# Reshaping a nanobody against a bacterial monooxygenase

The target is an antibiotic biosynthesis monooxygenase from Pseudomonadota: MLNDVAKAHTVVAILQAAEGKEEALKQALIEVIEPSRKEKQCIEYKLHQDKNNPGQFILYENWQSAEGHVEQFKKPYITALAEQLKELLAKPYQVFFATELP

The starting nanobody, numbered sequentially along its chain, is: EVQLVESGGGLVQAGGSLRLSCAASGFIFGIPWMYWYRQAPGKEREWVAAIDIAGVTVYADSVKGRFTISRDNSKNTVYLQMNSLKPEDTAVYYCNVLVITEDGRAEHYWGQGTQVTVSS

In silico complex, binder last:
């Protein structure tokens, strides 16, 4: 039998707002939380703000598969987010793919 | 295995334009990020532009307004449209792609580079 927790595809994304764009980035990211959580492949989707750098945001996500995560990027709400982010980021966001350790 | 094929470099007069392309092929689940970097003689390689799988674009300050990055996800190809070229844009341009492997990890692959020379 599959162990869904042991096979989950974890994504950590770190996004740095451009100077003066911190609140706009925050709001744009907040808007995709609920639609992301409704994706059938999404196990968990959480947004965090860095306490020491309030313009830096951290997405912590768990997906049933890497393919399920990639399919999210085709959704209209993600395409809309992508347009908003074009002027909001100081640099390309960092992304990590991981497996949870027991 | 992933292979990158770059094209579009060359010699151009200042004020001119060039379009670079880089196509990725092989076993690919997805390409979260595609990048252009450049390296002028005697200098460290520097990031120029990036575009993610959803179309988010980010540019280095030195090229904003002159360069446009785009991608065609059906062809796994990234483009760099370079307008209003200046002699200081002279460099070897490298594409880089972040590929999701079959076991869910991410790896960066580099192209061989293409020379762009901008004459006065």
């Amino acid at each position: 039998m599959l162990n869904d927790v042991a096979k989950a595809h974890t994504v950590v994304a770190i996004l740095q707002a451009a100077e003066g764009k911190e609140e706009a980035l925050k709001q744009a990211l907040i808007e995709v939380i609920e639609p992301s959580r409704k994706e059938k492949q999404c196990i968990e989707y959480k947004l965090h703000q860095d306490k020491n750098n309030p313009g830096q945001f951290i997405l912590y996500e768990n997906w049933q598969s890497a393919e399920g995560h990639v399919e999210q990027f085709k959704k209209p709400y993600i395409t809309a987010l992508a347009e908003q982010l074009k002027e909001l980021l100081a640099k390309p966001y960092q992304v990590f793919f991981a497996t949870e350790l027991p | 295995e992933v292979q990158l094929v770059e094209s579009g470099g060359g010699l151009v007069q200042a004020g001119g334009s060039l379009r670079l392309s880089c196509a990725a092929s092989g076993f690919i689940f997805g390409i979260p990020w595609m990048y252009w970097y450049r390296q002028a003689p005697g200098k460290e390689r520097e990031w120029v532009a990036a575009i993610d799988i959803a179309g988010v674009t980010v540019y280095a300050d030195s090229v904003k307004g002159r360069f446009t990055i785009s991608r065609d996800n059906s062809k796994n190809t990234v483009y760099l449209q370079m307008n209003s070229l200046k002699p200081e844009d002279t460099a070897v341009y490298y594409c880089n792609v972040l590929v999701i492997t079959e076991d869910g990890r991410a790896e960066h692959y580099w192209g061989q580079g293409t020379q762009v020379t901008v004459s006065s």

Every structure and binding effect described here comes from calculation, and none from experiment.

The site has a helical side, running from the target's Ala66, Glu67, Val70 and Phe73 to Ile78, Ala82, Leu85 and Lys86. A loop from Leu89 to Tyr93 follows, then a strand surface carrying Val95 and Phe97, with His9 nearby.

At the outset, the nanobody's CDR1 reaches both the helices and the strand. CDR2 covers the target's Phe73, Ala82, Leu85 and the loop, helped by framework Trp47, while CDR3 rests on the target's Phe97. Each variant is built on and compared with the incumbent, the best design so far.

## F29R + I53Y + G55T

As a result of F29R + I53Y + G55T, much predicted affinity is lost. In the starting design, Phe29 of CDR1 lies against the target's Glu67, while in CDR2 Ile53 meets its Phe73 and Gly55 grazes its Ala82 and Lys86. Arginine might seem a natural partner for glutamate, but the variant has no reliable pose in which to check that.

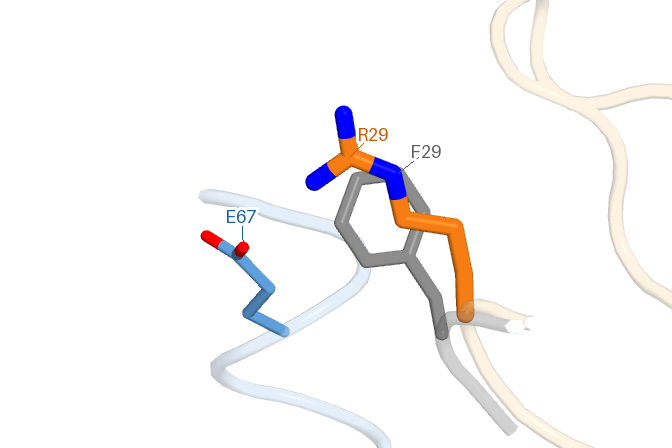
F29R laid onto the earlier pose near Glu67, with the old side chain gray, the new one orange and target residues blue. Dashes in these pictures mark polar contacts in a single prediction; some don't hold up in repeat predictions, and the text doesn't count them.

## G55R + L98V

The short version for G55R + L98V: much worse predicted binding. Gly55 and CDR3's Leu98 are both peripheral, the latter just brushing the target's Val95, yet the complex becomes uncertain. The CDR2 turn may need glycine's backbone freedom, though the two replacements cannot be separated.

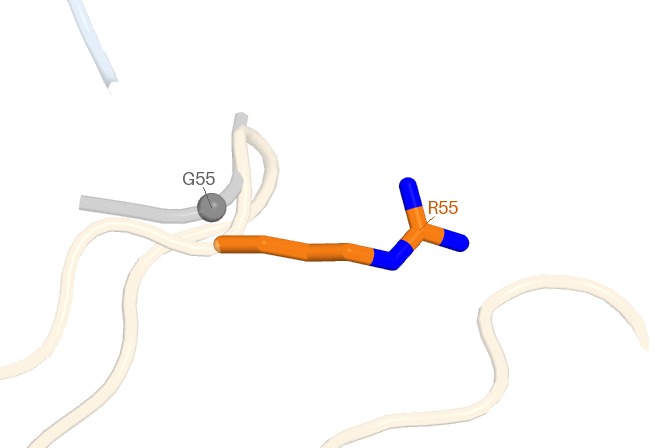
G55R, with no target residue close enough to draw.

## F29G + I53V

The F29G + I53V mutations severely compromise predicted affinity. Glycine removes the ring lying on the target's Glu67, and valine shortens the side chain against its Phe73. No convincing pose remains, plausibly because both give up nonpolar surface.

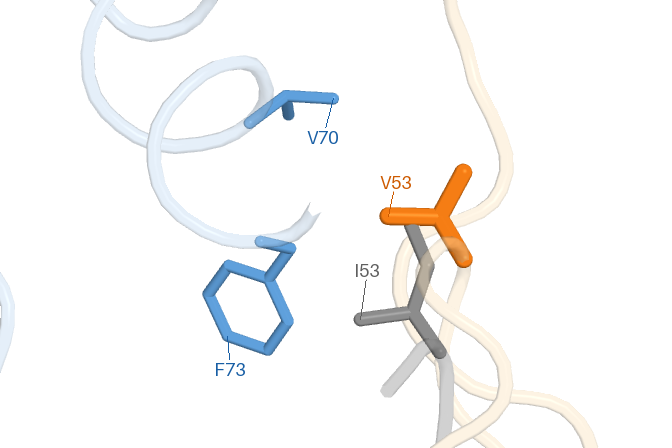
I53V beside the target's Val70 and Phe73.

## V56W + V58Y

With V56W + V58Y, modelled affinity falls steeply. In CDR2, Val56 fits against the target's Ala82 and Leu85, and Val58 against its Leu89, Lys91 and Pro92. The variant cannot be placed with confidence, which suggests that two large rings overfill this space.

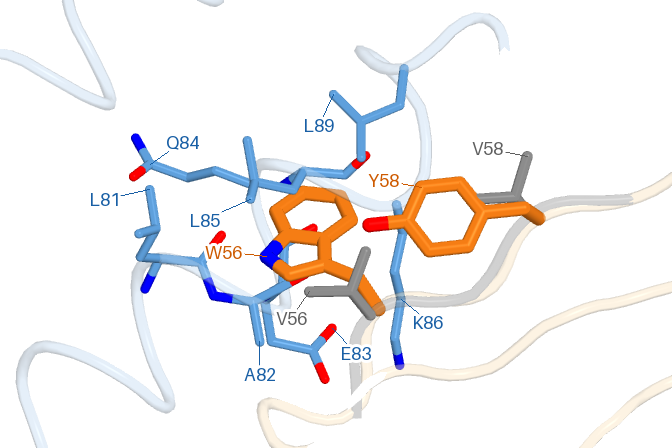
V56W and V58Y laid onto the earlier pose, by target residues including Ala82, Leu85 and Leu89.

## F29L + I100L

The short version for F29L + I100L: binding is expected to be much better. Where Phe29 met only the target's Glu67, Leu29 also reaches Ala66 and Val70, perhaps because a branched aliphatic chain nestles against the helix better than a flat ring. In CDR3, Leu100 keeps isoleucine's contact with the target's Phe97. The new contacts are at position 29, but either replacement could contribute. This variant becomes the incumbent.

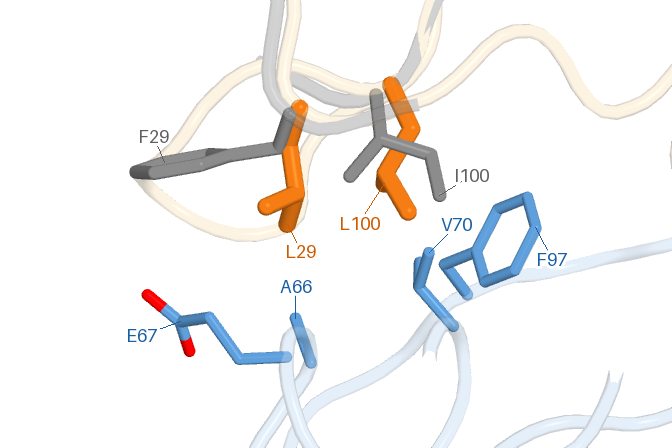
F29L and I100L with the target's Ala66, Glu67, Val70 and Phe97.

## L29I + T57R

The L29I + T57R pair sharply reduces predicted affinity. Ile29, branching closer to the backbone, keeps the target's Glu67 and Val70 but misses Ala66. In CDR2, Thr57 skims the target's Lys86, whereas Arg57 finds no steady partner, possibly because like charges repel.

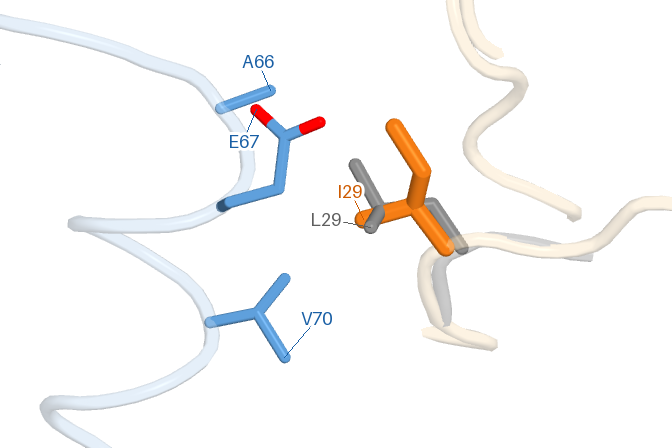
L29I against the target's Ala66, Glu67 and Val70.

## T57E + V58D

As a result of T57E + V58D, a great deal of computed affinity is lost. Glu57 could in principle pair with the target's Lys86, but no dependable pose emerges. I suspect Asp58, which puts a charge where valine covers the target's Leu89 and Pro92.

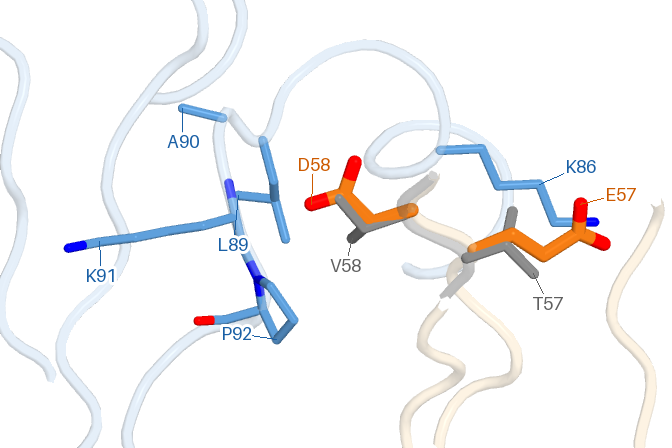
T57E and V58D laid onto the earlier pose, near the target's Lys86, Leu89, Lys91 and Pro92.

## W33V + T57E

The short version for W33V + T57E: binding is predicted to be far weaker. Trp33 of CDR1 lies on the target's Pro92 and Tyr93 and hydrogen-bonds to the Tyr93 backbone. Valine offers neither that breadth nor a side-chain donor. The pose is unresolved, and Glu57 may share responsibility.

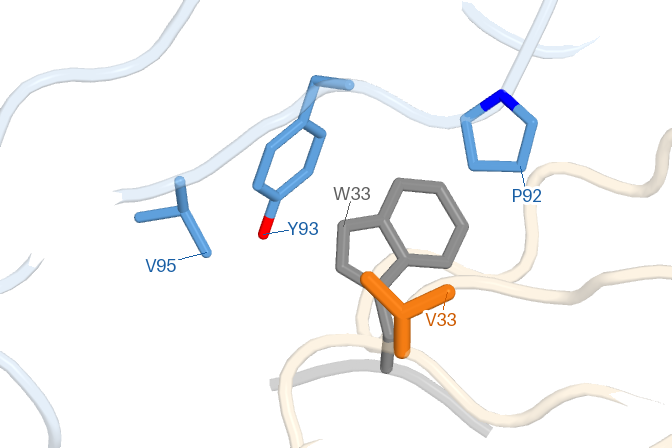
W33V by the target's Pro92, Tyr93 and Val95.

## Y35V + D52P + L100K

The Y35V + D52P + L100K mutations badly compromise modelled affinity, leaving no trustworthy pose. Tyr35, at the end of CDR1, contacts the target's Pro92, and Asp52 of CDR2 hydrogen-bonds to its Tyr93. Proline cannot keep that bond, and Lys100 brings a charge to the target's nonpolar Phe97. Either could explain the result.

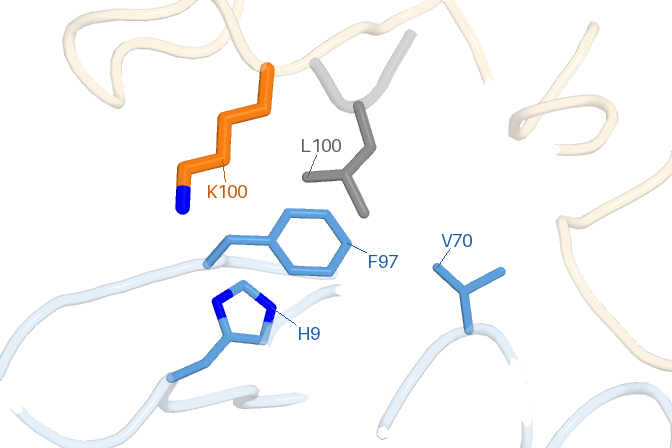
L100K laid onto the earlier pose, near the target's His9, Val70 and Phe97.

## W33A + A54D

With W33A + A54D, predicted affinity drops heavily and the docking is uncertain. Ala33 strips away the indole that covers the target's Pro92 and Tyr93. In CDR2, Asp54 puts a carboxylate where a methyl group meets the target's Phe73, probably a costly place to bury one.

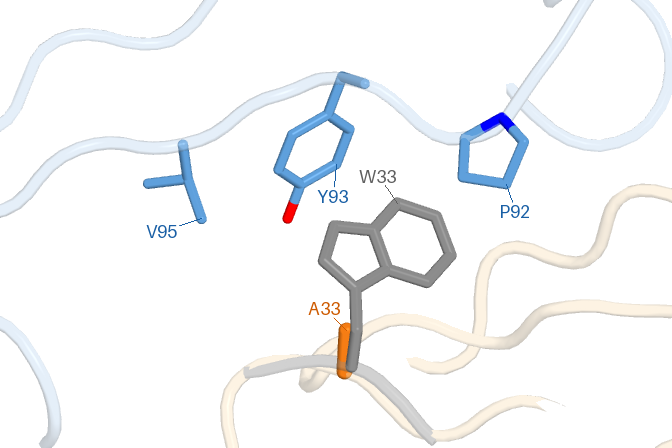
W33A laid onto the earlier pose, beside the target's Pro92, Tyr93 and Val95.

## L29I + D52S

The short version for L29I + D52S: much poorer modelled binding. Ile29 now holds only the target's Glu67, although Leu100 picks up its Ala66. The shorter Ser52 loses the hydrogen bond to the target's Tyr93 and hardly reaches it. Both variants with Ile29 fare badly, but neither tests it alone.

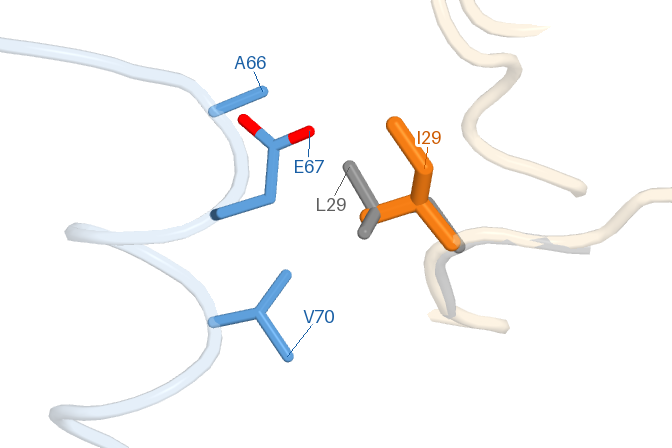
L29I with the target's Ala66, Glu67 and Val70.

## W33I + L98M

The W33I + L98M pair greatly weakens predicted affinity. Ile33 still touches the target's Tyr93 but loses Pro92 and the backbone hydrogen bond, and Leu29 slips off the target's Val70. Met98 settles more fully on the target's Val95, apparently too little to make up for the indole.

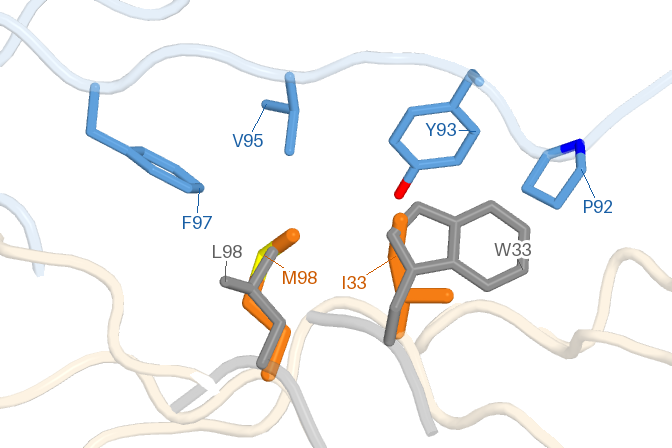
W33I and L98M with the target's Pro92, Tyr93, Val95 and Phe97.

## L29S + W33E + V58T

As a result of L29S + W33E + V58T, modelled affinity is largely lost. Polar groups replace nonpolar packing on the target's Ala66 and Val70, on its Pro92 and Tyr93, and on its Leu89. Such groups generally prefer water, which may be why no credible complex forms.

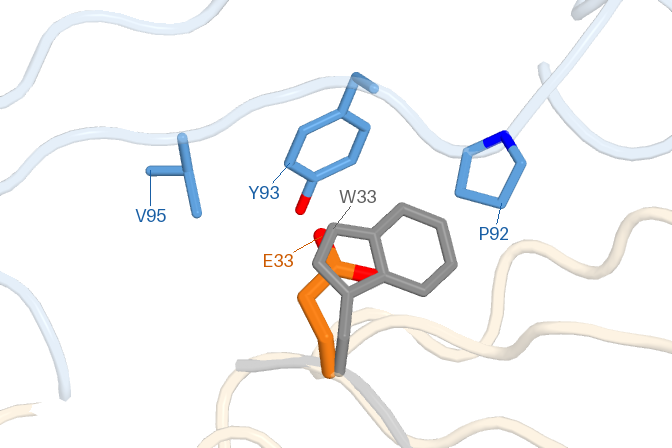
W33E laid onto the earlier pose, near the target's Pro92, Tyr93 and Val95.

## Y35P + V58Y

The short version for Y35P + V58Y: binding is expected to be far worse. Both original residues contact the target's Pro92, and the variant finds no settled pose. Proline may disturb the nanobody's own strand, while tyrosine again may be too bulky at 58.

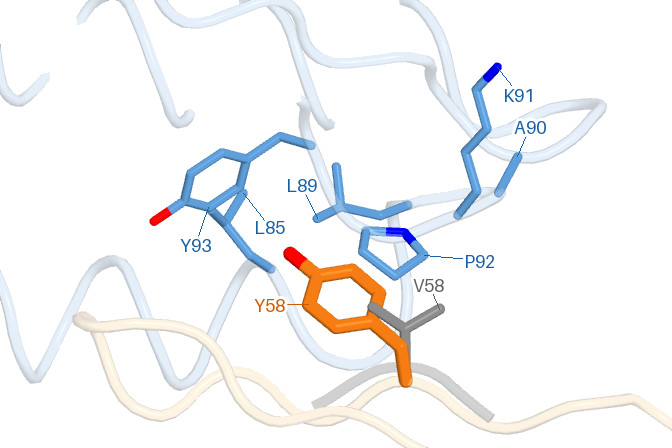
V58Y laid onto the earlier pose, by target residues including Leu89, Lys91 and Pro92.

## G55A + V58A + A106W

The G55A + V58A + A106W mutations strongly compromise computed affinity. Ala55 restricts the CDR2 turn, Ala58 offers the target's loop less surface, and tryptophan may crowd the target's Phe97, where Ala106 of CDR3 sits. Without a reliable pose, these remain conjectures.

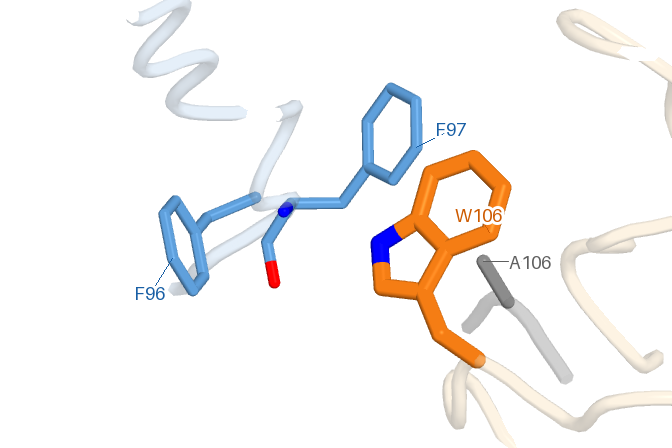
A106W laid onto the earlier pose, next to the target's Phe96 and Phe97.

## Y35W + G55N + V56M

With Y35W + G55N + V56M, predicted affinity falls a long way. Met56 keeps the target's Ala82 and Leu85 and adds Leu89 and Tyr93. However, Trp35 only grazes the target's Pro92, Asn55 only grazes its Lys86, and Leu29 loses its Val70. These shifts do not clearly explain so large a drop.

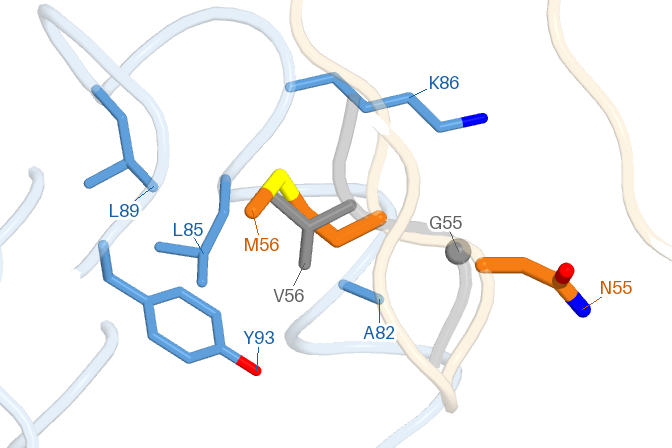
G55N and V56M with the target's Ala82, Leu85, Lys86, Leu89 and Tyr93.

## I28T + P32L + E102R

The short version for I28T + P32L + E102R: better predicted binding. In CDR1, Pro32 touches only the target's Phe97, whereas Leu32 spans Phe73, Val95 and Phe97. Filling that hydrophobic patch is the most plausible explanation, though it is not isolated. Position 28 has no steady contact before or after, Arg102 in CDR3 drops a faint one with the target's Glu67, and Leu29 gives up the target's Val70. All three replacements pass into the new incumbent.

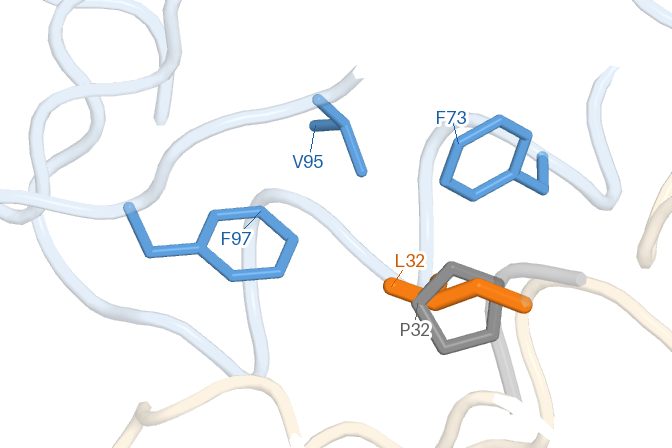
P32L among the target's Phe73, Val95 and Phe97.

## Y35V + A106G

The Y35V + A106G pair boosts predicted affinity. Val35 no longer contacts the target's Pro92 and Gly106 only brushes its Phe97, while framework Trp47 gains its Lys91. Smaller side chains may let the surfaces seat better, but the contacts alone do not account for the gain. Val35 is evidently tolerable here, and both replacements are carried forward.

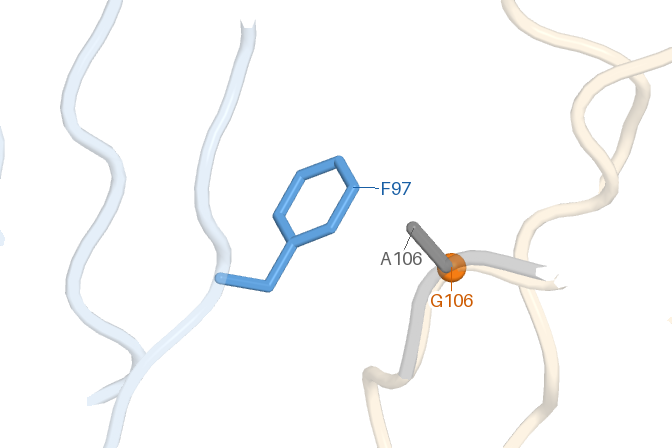
A106G beside the target's Phe97.

## D52L + T57Q

As a result of D52L + T57Q, much of the expected affinity is lost. Leu52 lies against the target's Pro92 and Tyr93 but cannot make aspartate's hydrogen bond, although the Ile53 backbone gains one to Tyr93. Gln57 rests on the target's Lys86, as Thr57 now does in the incumbent.

Elsewhere, Trp33 trades the target's Pro92 for Val95, Leu32 trades Val95 for Phe97, and Leu29 loses Ala66. This rearrangement suggests that Asp52 helps hold the interface in register.

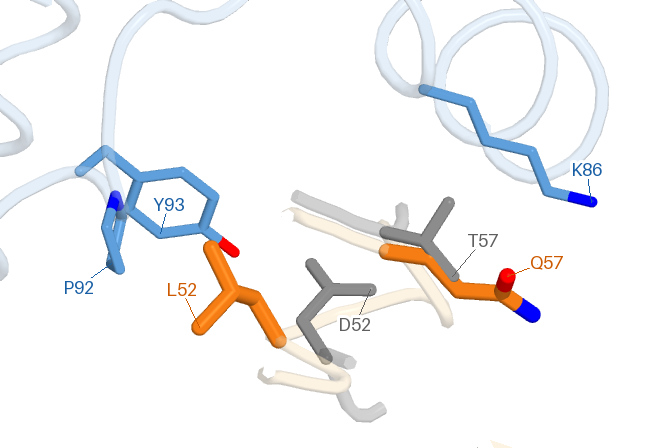
D52L and T57Q with the target's Lys86, Pro92 and Tyr93.

## The final design

The best design carries I28T + F29L + P32L + Y35V + I100L + E102R + A106G. It has a confidently modelled interface and is predicted to bind far better than the start.

Its sequence is: EVQLVESGGGLVQAGGSLRLSCAASGFTLGILWMVWYRQAPGKEREWVAAIDIAGVTVYADSVKGRFTISRDNSKNTVYLQMNSLKPEDTAVYYCNVLVLTRDGRGEHYWGQGTQVTVSS

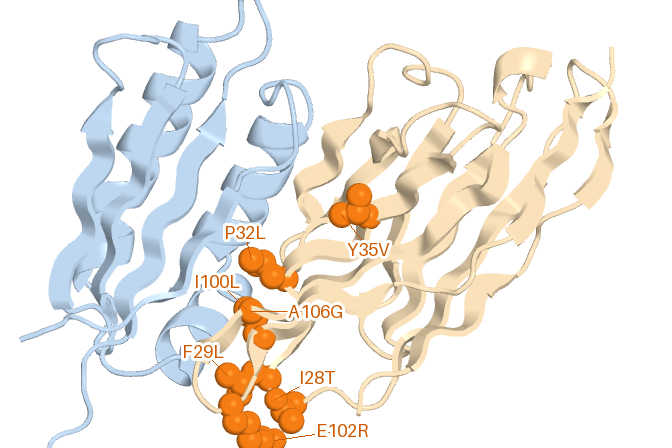
The final complex, with the target pale blue, the binder pale orange and side chains that differ from the start as orange spheres.

## What this target wants

The predictions favor a mostly nonpolar face with polar anchors on the target's Tyr93. The binder's Trp33 bonds to that residue's backbone and covers the target's Pro92, while Asp52 supplies another hydrogen bond. Every variant replacing either fares much worse, though always alongside other replacements.

Around these anchors, the models favor leucine at binder position 29 against the target's Ala66 and Glu67, at 32 against Phe73 and Val95, and at 100 against Phe97. In CDR2 they favor keeping Ile53 on the target's Phe73, Gly55 in the turn, Thr57 by its Lys86, and compact valines at 56 and 58 against its helix and loop. Framework Trp47 and CDR2's Ala50 complete the cover of the target's Pro92, and small residues suffice at binder positions 35 and 106.

The calculations argue against charges on the hydrophobic patches, large rings at binder positions 56, 58 and 106, and extra packing bought at the expense of the Trp33 or Asp52 hydrogen bonds.